Variants of a nanobody against the anti-sigma F factor antagonist

The target was the anti-sigma F factor antagonist from Bacilli: MHFQLEMVTRETVVIRLFGELDHHAVEQIRAKISAAIFQGTVTTIIWNLEGLSFMDSSGVGLVLGRMRELEAVAGRTILLNPSPTMRKVFQFSGLGPWMMDATEEQAIDRVRGIVNG

The starting nanobody, numbered sequentially along its chain, was: EVQLLESGGGEVQPGGSLRLSCAASGSPVSIYPMSWYRQAPGKQREWVSTIHPDGFINYAESVKGRFTISRDNAKNTLYLQMSSLRAEDTAVYYCARKKGPSLSRLRPDFYWGQGTLVTVKP

Computed backbone of the complex, before any changes:
Amino acid sequence: MHFQLEMVTRETVVIRLFGELDHHAVEQIRAKISAAIFQGTVTTIIWNLEGLSFMDSSGVGLVLGRMRELEAVAGRTILLNPSPTMRKVFQFSGLGPWMMDATEEQAIDRVRGIVNG
Amino acid sequence: EVQLLESGGGEVQPGGSLRLSCAASGSPVSIYPMSWYRQAPGKQREWVSTIHPDGFINYAESVKGRFTISRDNAKNTLYLQMSSLRAEDTAVYYCARKKGPSLSRLRPDFYWGQGTLVTVKP
């Protein structure tokens, strides 16, 4: 399990996850993700899940926790390009509404309001 | 208080069509993501489709190309047009709106309607 974090604007972060996100991995990356979010005025997180094979309840909790923090500032969450396995997890965990199939560029453009809905 | 009332369910032949409605009150359908979920007997509730305030729409893979979500802001109503229906589409269909910040660590929190039954029969 590894991740990449990129501030694509002052308000938007892309977090790329690879491998499996379990309890141990969540503990390793939580502080880094939180620090990046709180250092700026982040209002949008794009979770690029193309490389993620699995996420357990700890991983879902990490996403929900950040989603709750963003909702306090009218922010946005995008679950970008989940694998077929992760789509099933999200369909049954109630996270389906936040899924998007798009390039990172298209997702960033939607956040900026460039792409018509 | 947010209230959601689904209607339009019924029995239909395979390959048939139905249109579901969700009349909302207490909150505009235009300012929060509005969703359809469904639950077949003995199975977990599953997400079907969402329309977002900015007009972005997404669908579960199992219904993509067959179902269309829409809304009428003037009537404060959410719709689900279902076509090419299959036996596996048999379920109670629920309208849902995300509540504010979730208190659950495992799931987002929603306002739910009472549901409308769709039965696809031979």

All structures and outcomes described here were computed from models of the binding interface, and none was measured.

The first variant changed P to I at position 101, in the binder's CDR3, and was predicted to be strongly beneficial. The proline had only grazed target R68 and E71, whereas isoleucine lay against L64, M67 and R68 on a target helix. Binder L103 and L106 also gained contacts there, although binder E46 left target F92 and binder N58 lost its hydrogen bond to target G96. The larger aliphatic side chain probably helped seat the loop along the helix. This variant became the incumbent.

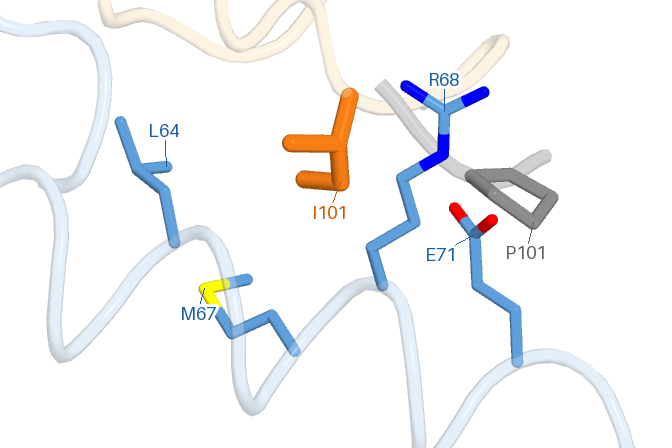
P to I at position 101, with the old side chain in gray, the new one in orange, and target L64, M67, R68 and E71 in blue. Only one of the repeated predictions is pictured each time, with dashes for its possible hydrogen bonds; some don't hold up in repeat predictions, and the text doesn't count them.

Combining N to E at position 58, in CDR2, with G to T at position 100, in CDR3, was predicted to be strongly deleterious. Binder N58 had hydrogen-bonded to the backbone of target P97 and M99, while binder G100 had brushed target E71. The variant could not be placed reliably on the target. Glutamate cannot donate hydrogen bonds as an amide does, but either mutation could have been responsible.

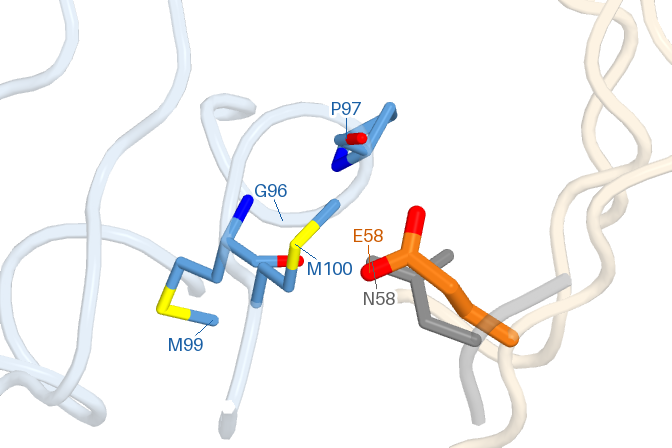
N to E at position 58, with target G96, P97, M99 and M100.

A variant with D to E at position 54, in CDR2, and L to P at position 106, in CDR3, was also predicted to be highly deleterious. Binder D54 had been in marginal contact with target R76 and R110, and binder L106 had rested on target S57 and L64. Proline may have distorted CDR3, but with no dependable model of the complex the cause remained open.

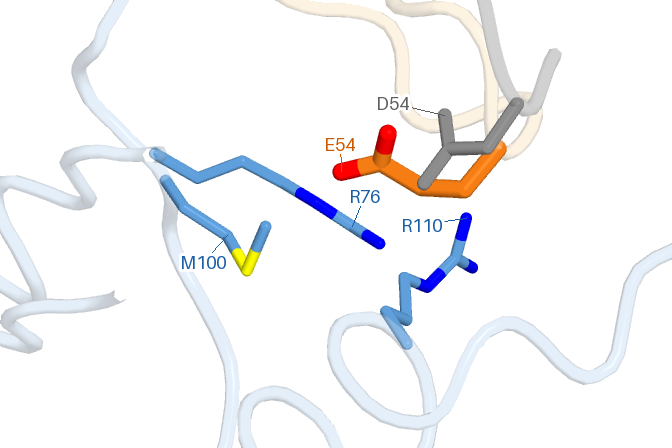
D to E at position 54, with target R76, M100 and R110.

Changing N to I at position 58 together with R to H at position 107, in CDR3, was predicted to be severely deleterious. Both original residues had hydrogen-bonded to the target backbone, binder N58 at P97 and M99 and binder R107 at F92. No reliable binding arrangement emerged. Isoleucine has no polar side-chain group and histidine lacks arginine's reach, so both sites may have suffered.

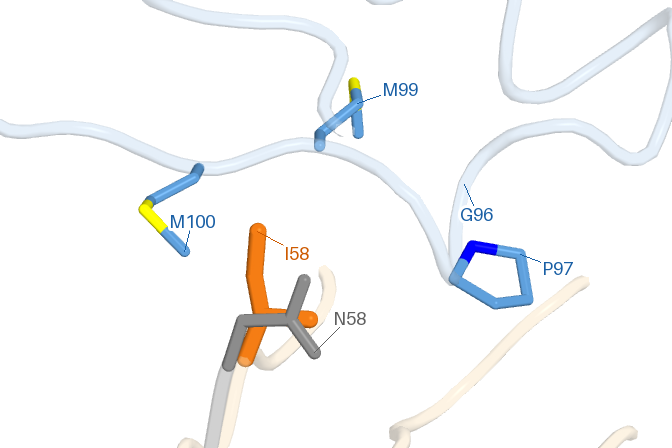
N to I at position 58, with target G96, P97, M99 and M100.

The single mutation F to I at position 56, in CDR2, was predicted to be deleterious. The phenyl ring had lain against target M100 and R110, while isoleucine met target I114 instead. New contacts from binder D54 to target R76 and I114 did not compensate. A flat ring seemed to suit the methionine and arginine side chains better than a short, branched group.

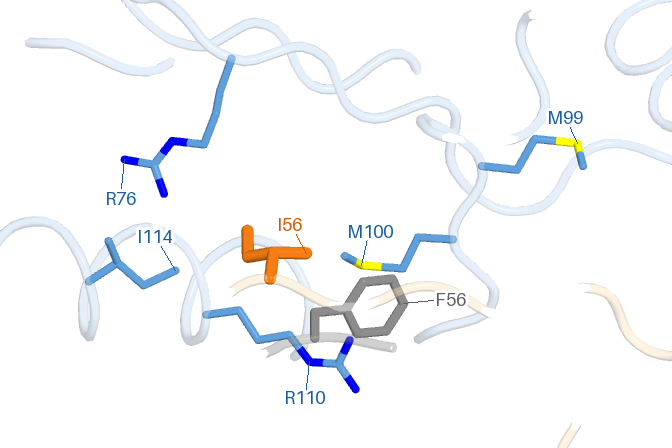
F to I at position 56, with target R76, M99, M100, R110 and I114.

For L to G at position 103, in CDR3, the predicted effect was strongly deleterious. Leucine had covered target L64 and R68, and glycine kept only a faint contact with R68. Despite new hydrogen bonds elsewhere, binder I101, L106 and P108 lost their contacts with target L64, S57 and L95, respectively. This suggested that the leucine supported the fit of the surrounding loop.

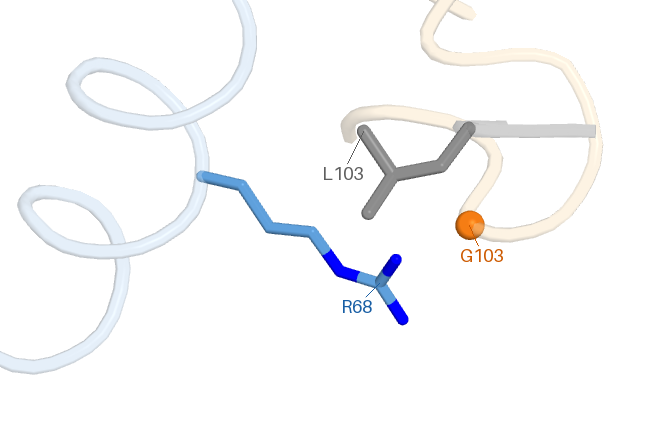
L to G at position 103, with target R68.

Mutating F to D at position 56 was predicted to be highly deleterious. The ring that had met target M100 and R110 was gone, and the binder's placement became uncertain. Although an acid near an arginine might seem attractive, this position apparently depended more on a broad nonpolar surface than on complementary charge.

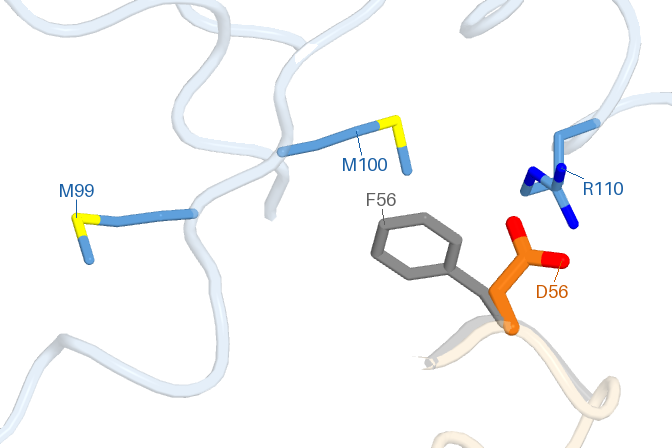
F to D at position 56, with target M99, M100 and R110.

The mutation H to A at position 52, in CDR2, was likewise predicted to be strongly deleterious. Histidine had formed a hydrogen bond with the backbone of target P97, and the alanine variant gave no trustworthy complex. Because alanine removed both the polar group and the bulk of the ring, this variant could not show which mattered.

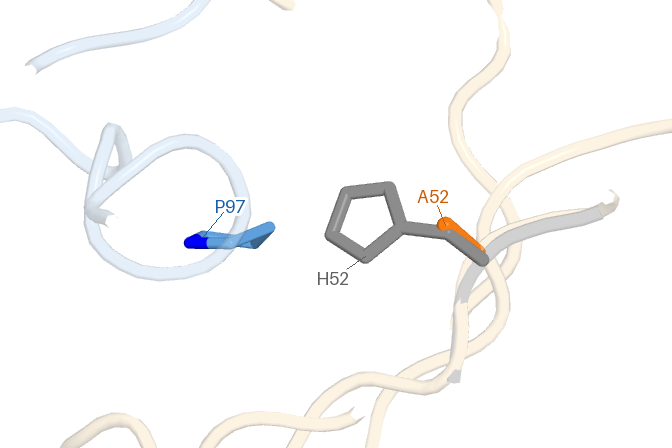
H to A at position 52, with target P97.

Two CDR3 mutations, L to D at position 103 and P to W at position 108, were together predicted to be severely deleterious. Tryptophan kept the proline's contacts with target L64, G94, L95 and W98, added M67, R68 and E71, and made a backbone hydrogen bond to target S93. Aspartate, however, gave up the leucine's hold on target L64 and scarcely reached R68. Binder I101, L106 and R107 also lost interactions. The wider footprint of tryptophan was not enough, and its bulk may itself have disturbed the loop.

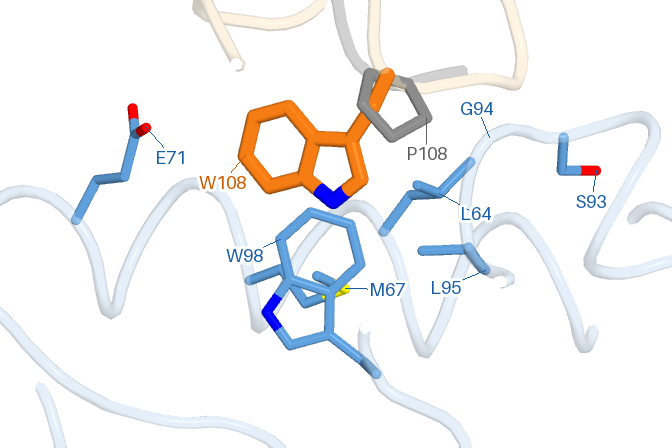
P to W at position 108, with target L64, M67, E71, S93, G94, L95 and W98.

On its own, R to L at position 107 was predicted to be deleterious. Leucine preserved the contact with target S93 but could not replace arginine's hydrogen bond to the backbone of target F92. That loss was the likely cost, even though binder N58 regained its bond to target G96.

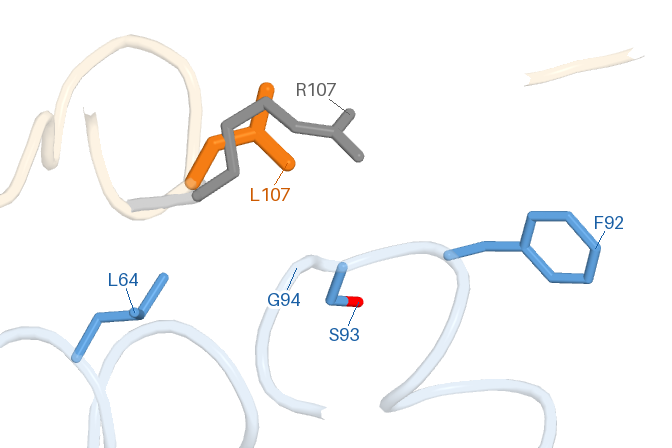
R to L at position 107, with target L64, F92, S93 and G94.

A charge reversal, R to E at position 107, was predicted to be strongly deleterious. Arginine had engaged target F92 and S93, but with glutamate no binding geometry could be assigned reliably. Backbone carbonyls near the end of a helix generally favor donors and positive charge, which may explain why an acid fared worse than leucine.

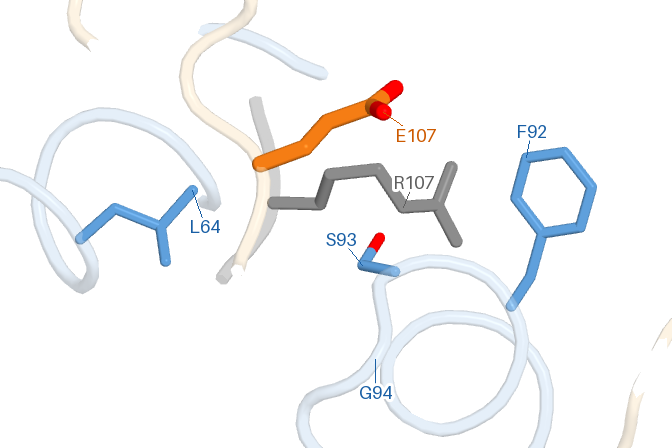
R to E at position 107, with target L64, F92, S93 and G94.

The prediction for L to N at position 103 was highly deleterious. Asparagine stayed against target R68 and even hydrogen-bonded to it, but no longer reached target L64. Binder W47 and L106 also parted from target M99 and S57, respectively. As the two side chains are broadly similar in size, nonpolar character seemed to be worth more here than an added hydrogen bond.

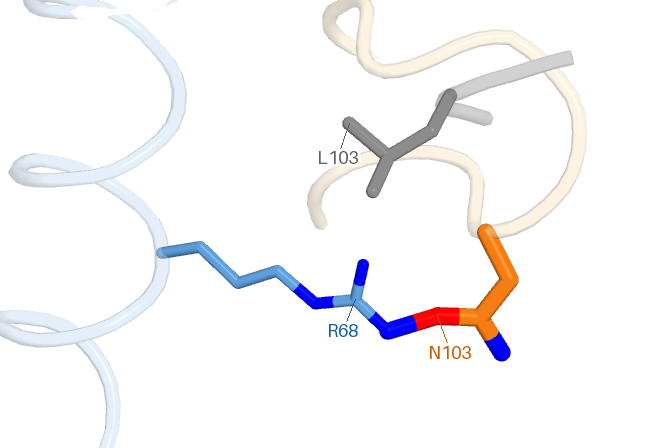
L to N at position 103, with target R68.

Pairing H to F at position 52 with S to D at position 102, in CDR3, was predicted to be beneficial. Phenylalanine traded histidine's hydrogen bond for close contact with target P97 and W98, and binder N58 bonded again to target G96, although binder W47, P108 and F110 lost some contacts. Neither residue at binder position 102 touched the target consistently. Taken with the alanine variant, this suggested that a ring mattered more than a hydrogen bond at position 52, though the gain could not be assigned to either mutation alone. Both joined binder I101 in the new incumbent.

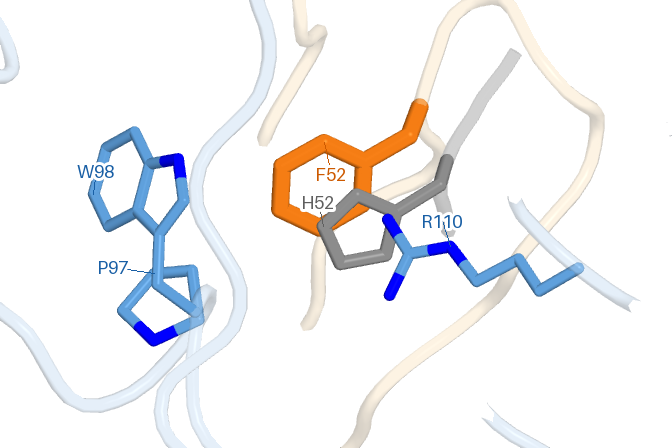
H to F at position 52, with target P97, W98 and R110.

Against this incumbent, D to K at position 54 was predicted to be strongly deleterious. The aspartate had by now formed salt bridges with target R76 and R110, whereas lysine only skimmed target I114 and G117. Loss of the ion pairs, probably compounded by repulsion from the arginines, offered a simple explanation.

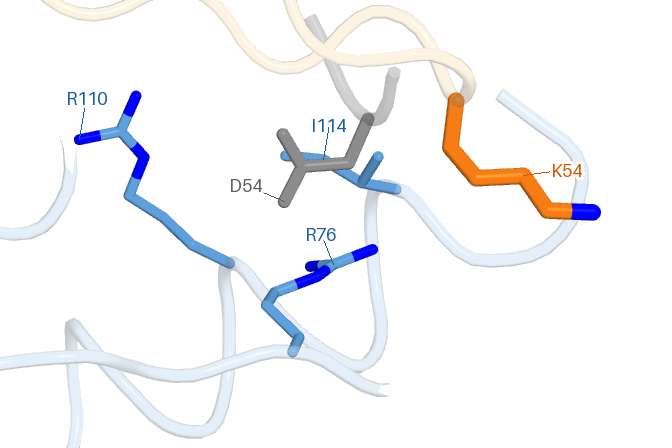
D to K at position 54, with target R76, R110 and I114.

A variant carrying K to G at position 98 and I to L at position 101, both in CDR3, was predicted to be severely deleterious. Glycine lost the lysine's salt bridge to target E71 and its contact with target W98. Leucine kept target M67 and R68 but exchanged L64 for E71. Farther away, binder D54 lost its salt bridge to target R110. Both weaker charge pairing and an altered fit on the helix may have contributed.

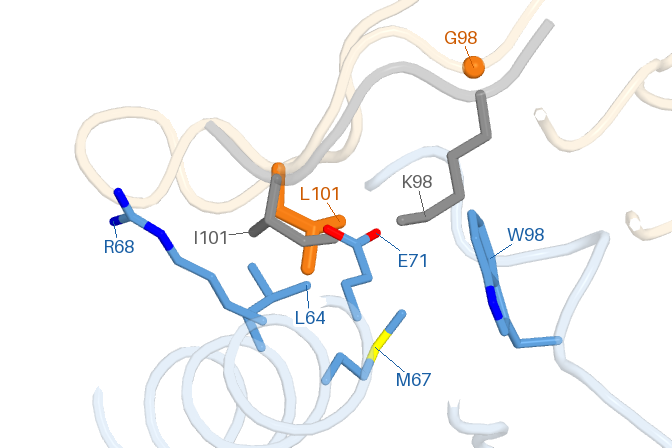
K to G at position 98 and I to L at position 101, with target L64, M67, R68, E71 and W98.

With N to L at position 58 and G to Q at position 100, the predicted effect was again strongly deleterious. Binder N58 had bonded to the backbone of target G96, P97 and M99, and binder G100 had lain just within reach of target E71. The new complex was too uncertain to interpret. Every replacement of this asparagine had ended similarly, which pointed to its amide, although each came with a second mutation.

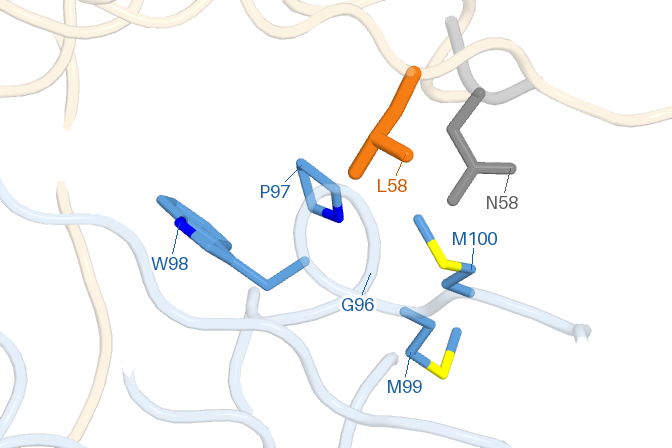
N to L at position 58, with target G96, P97, W98, M99 and M100.

The change of P to Q at position 108 was predicted to be deleterious. Glutamine retained contact with target G94 and W98 and made a backbone hydrogen bond to target S93, but lost target L95. Binder E61 also came close to the like-charged target D101. Proline's compact, nonpolar ring probably fitted this patch better than a flexible polar chain.

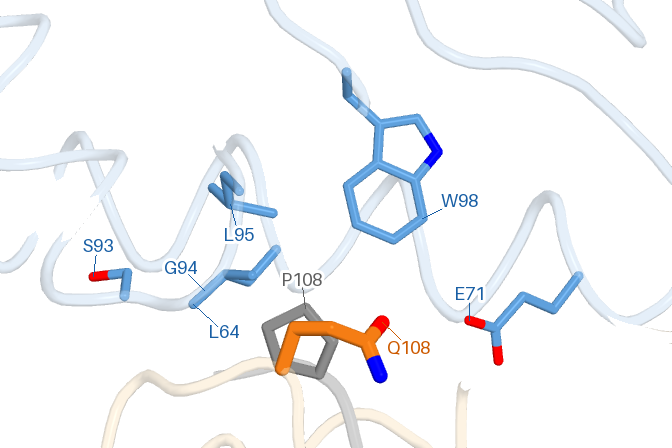
P to Q at position 108, with target L64, E71, S93, G94, L95 and W98.

Together, F to M at position 56 and R to V at position 107 were predicted to be highly deleterious. Methionine kept target M100 and R110 and added R76 and I114. Valine rested on target S93, which arginine had only brushed in this incumbent. These local contacts did not explain the result, but the loss of binder D54's salt bridge to target R110 and binder N58's bond to target G96 suggested a less favorable seating of CDR2.

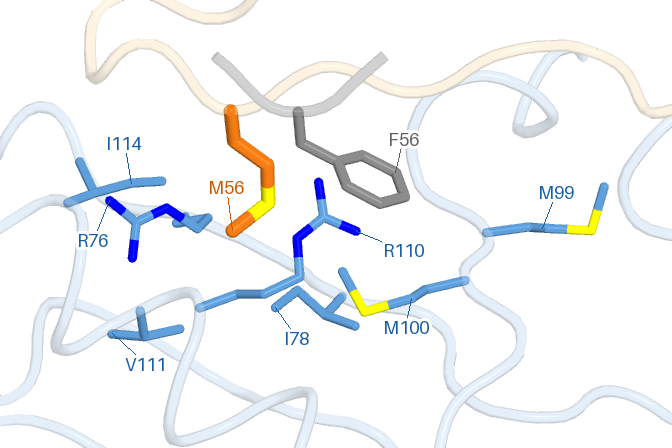
F to M at position 56, with target residues including R76, M100, R110 and I114.

The combination of K to L at position 98 and I to V at position 101 was predicted to be strongly deleterious. Leucine still met target W98 but could not form a salt bridge with target E71, and the shorter valine kept target L64 and R68 but lost M67. The binder shifted on the target, and its D54 separated from target R110. Lost charge and reduced reach were both plausible causes.

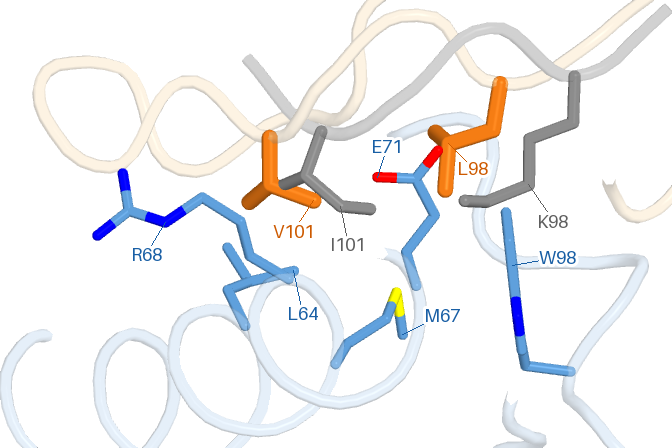
K to L at position 98 and I to V at position 101, with target L64, M67, R68, E71 and W98.

The best design overall carried H to F at position 52, P to I at position 101 and S to D at position 102. Relative to the start, this set was predicted to be strongly beneficial, and its interface was modelled with confidence. Its sequence was: EVQLLESGGGEVQPGGSLRLSCAASGSPVSIYPMSWYRQAPGKQREWVSTIFPDGFINYAESVKGRFTISRDNAKNTLYLQMSSLRAEDTAVYYCARKKGIDLSRLRPDFYWGQGTLVTVKP

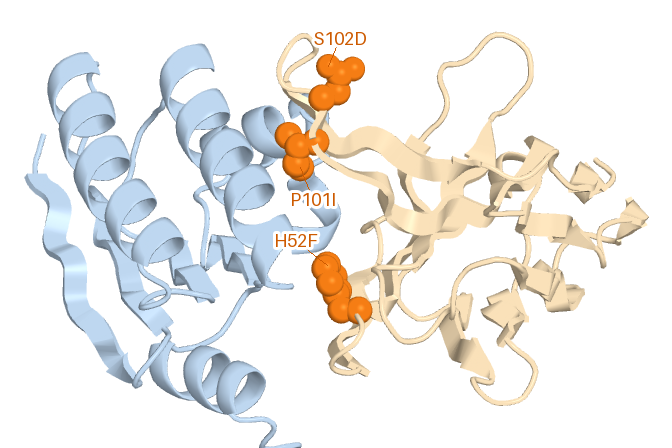
The final complex, with the target in pale blue, the binder in pale orange and the side chains that differ from the start as orange spheres.

The predictions favored a binder that laid nonpolar CDR3 side chains, I101, L103 and L106, along the target helix around L64 and R68. A second patch, from target G94 to W98, was covered by binder W47, T50, F52 and P108. Rings were preferred at binder positions 52 and 56, the latter facing target M100 and R110. Around these surfaces, the favored polar groups were an acid at binder position 54 for target R76 and R110, a lysine at 98 for target E71, and an asparagine at 58 for the target backbone, although the last two were changed only in double mutants. Arginine remained preferable at binder position 107 despite its faint final contacts.

The predictions disfavored reversing the charge at binder positions 54 or 107, removing the rings at 52, 56 or 108, and placing glycine or a polar residue at 103. Added contacts or hydrogen bonds generally did not help when they came at the expense of an existing nonpolar fit or salt bridge.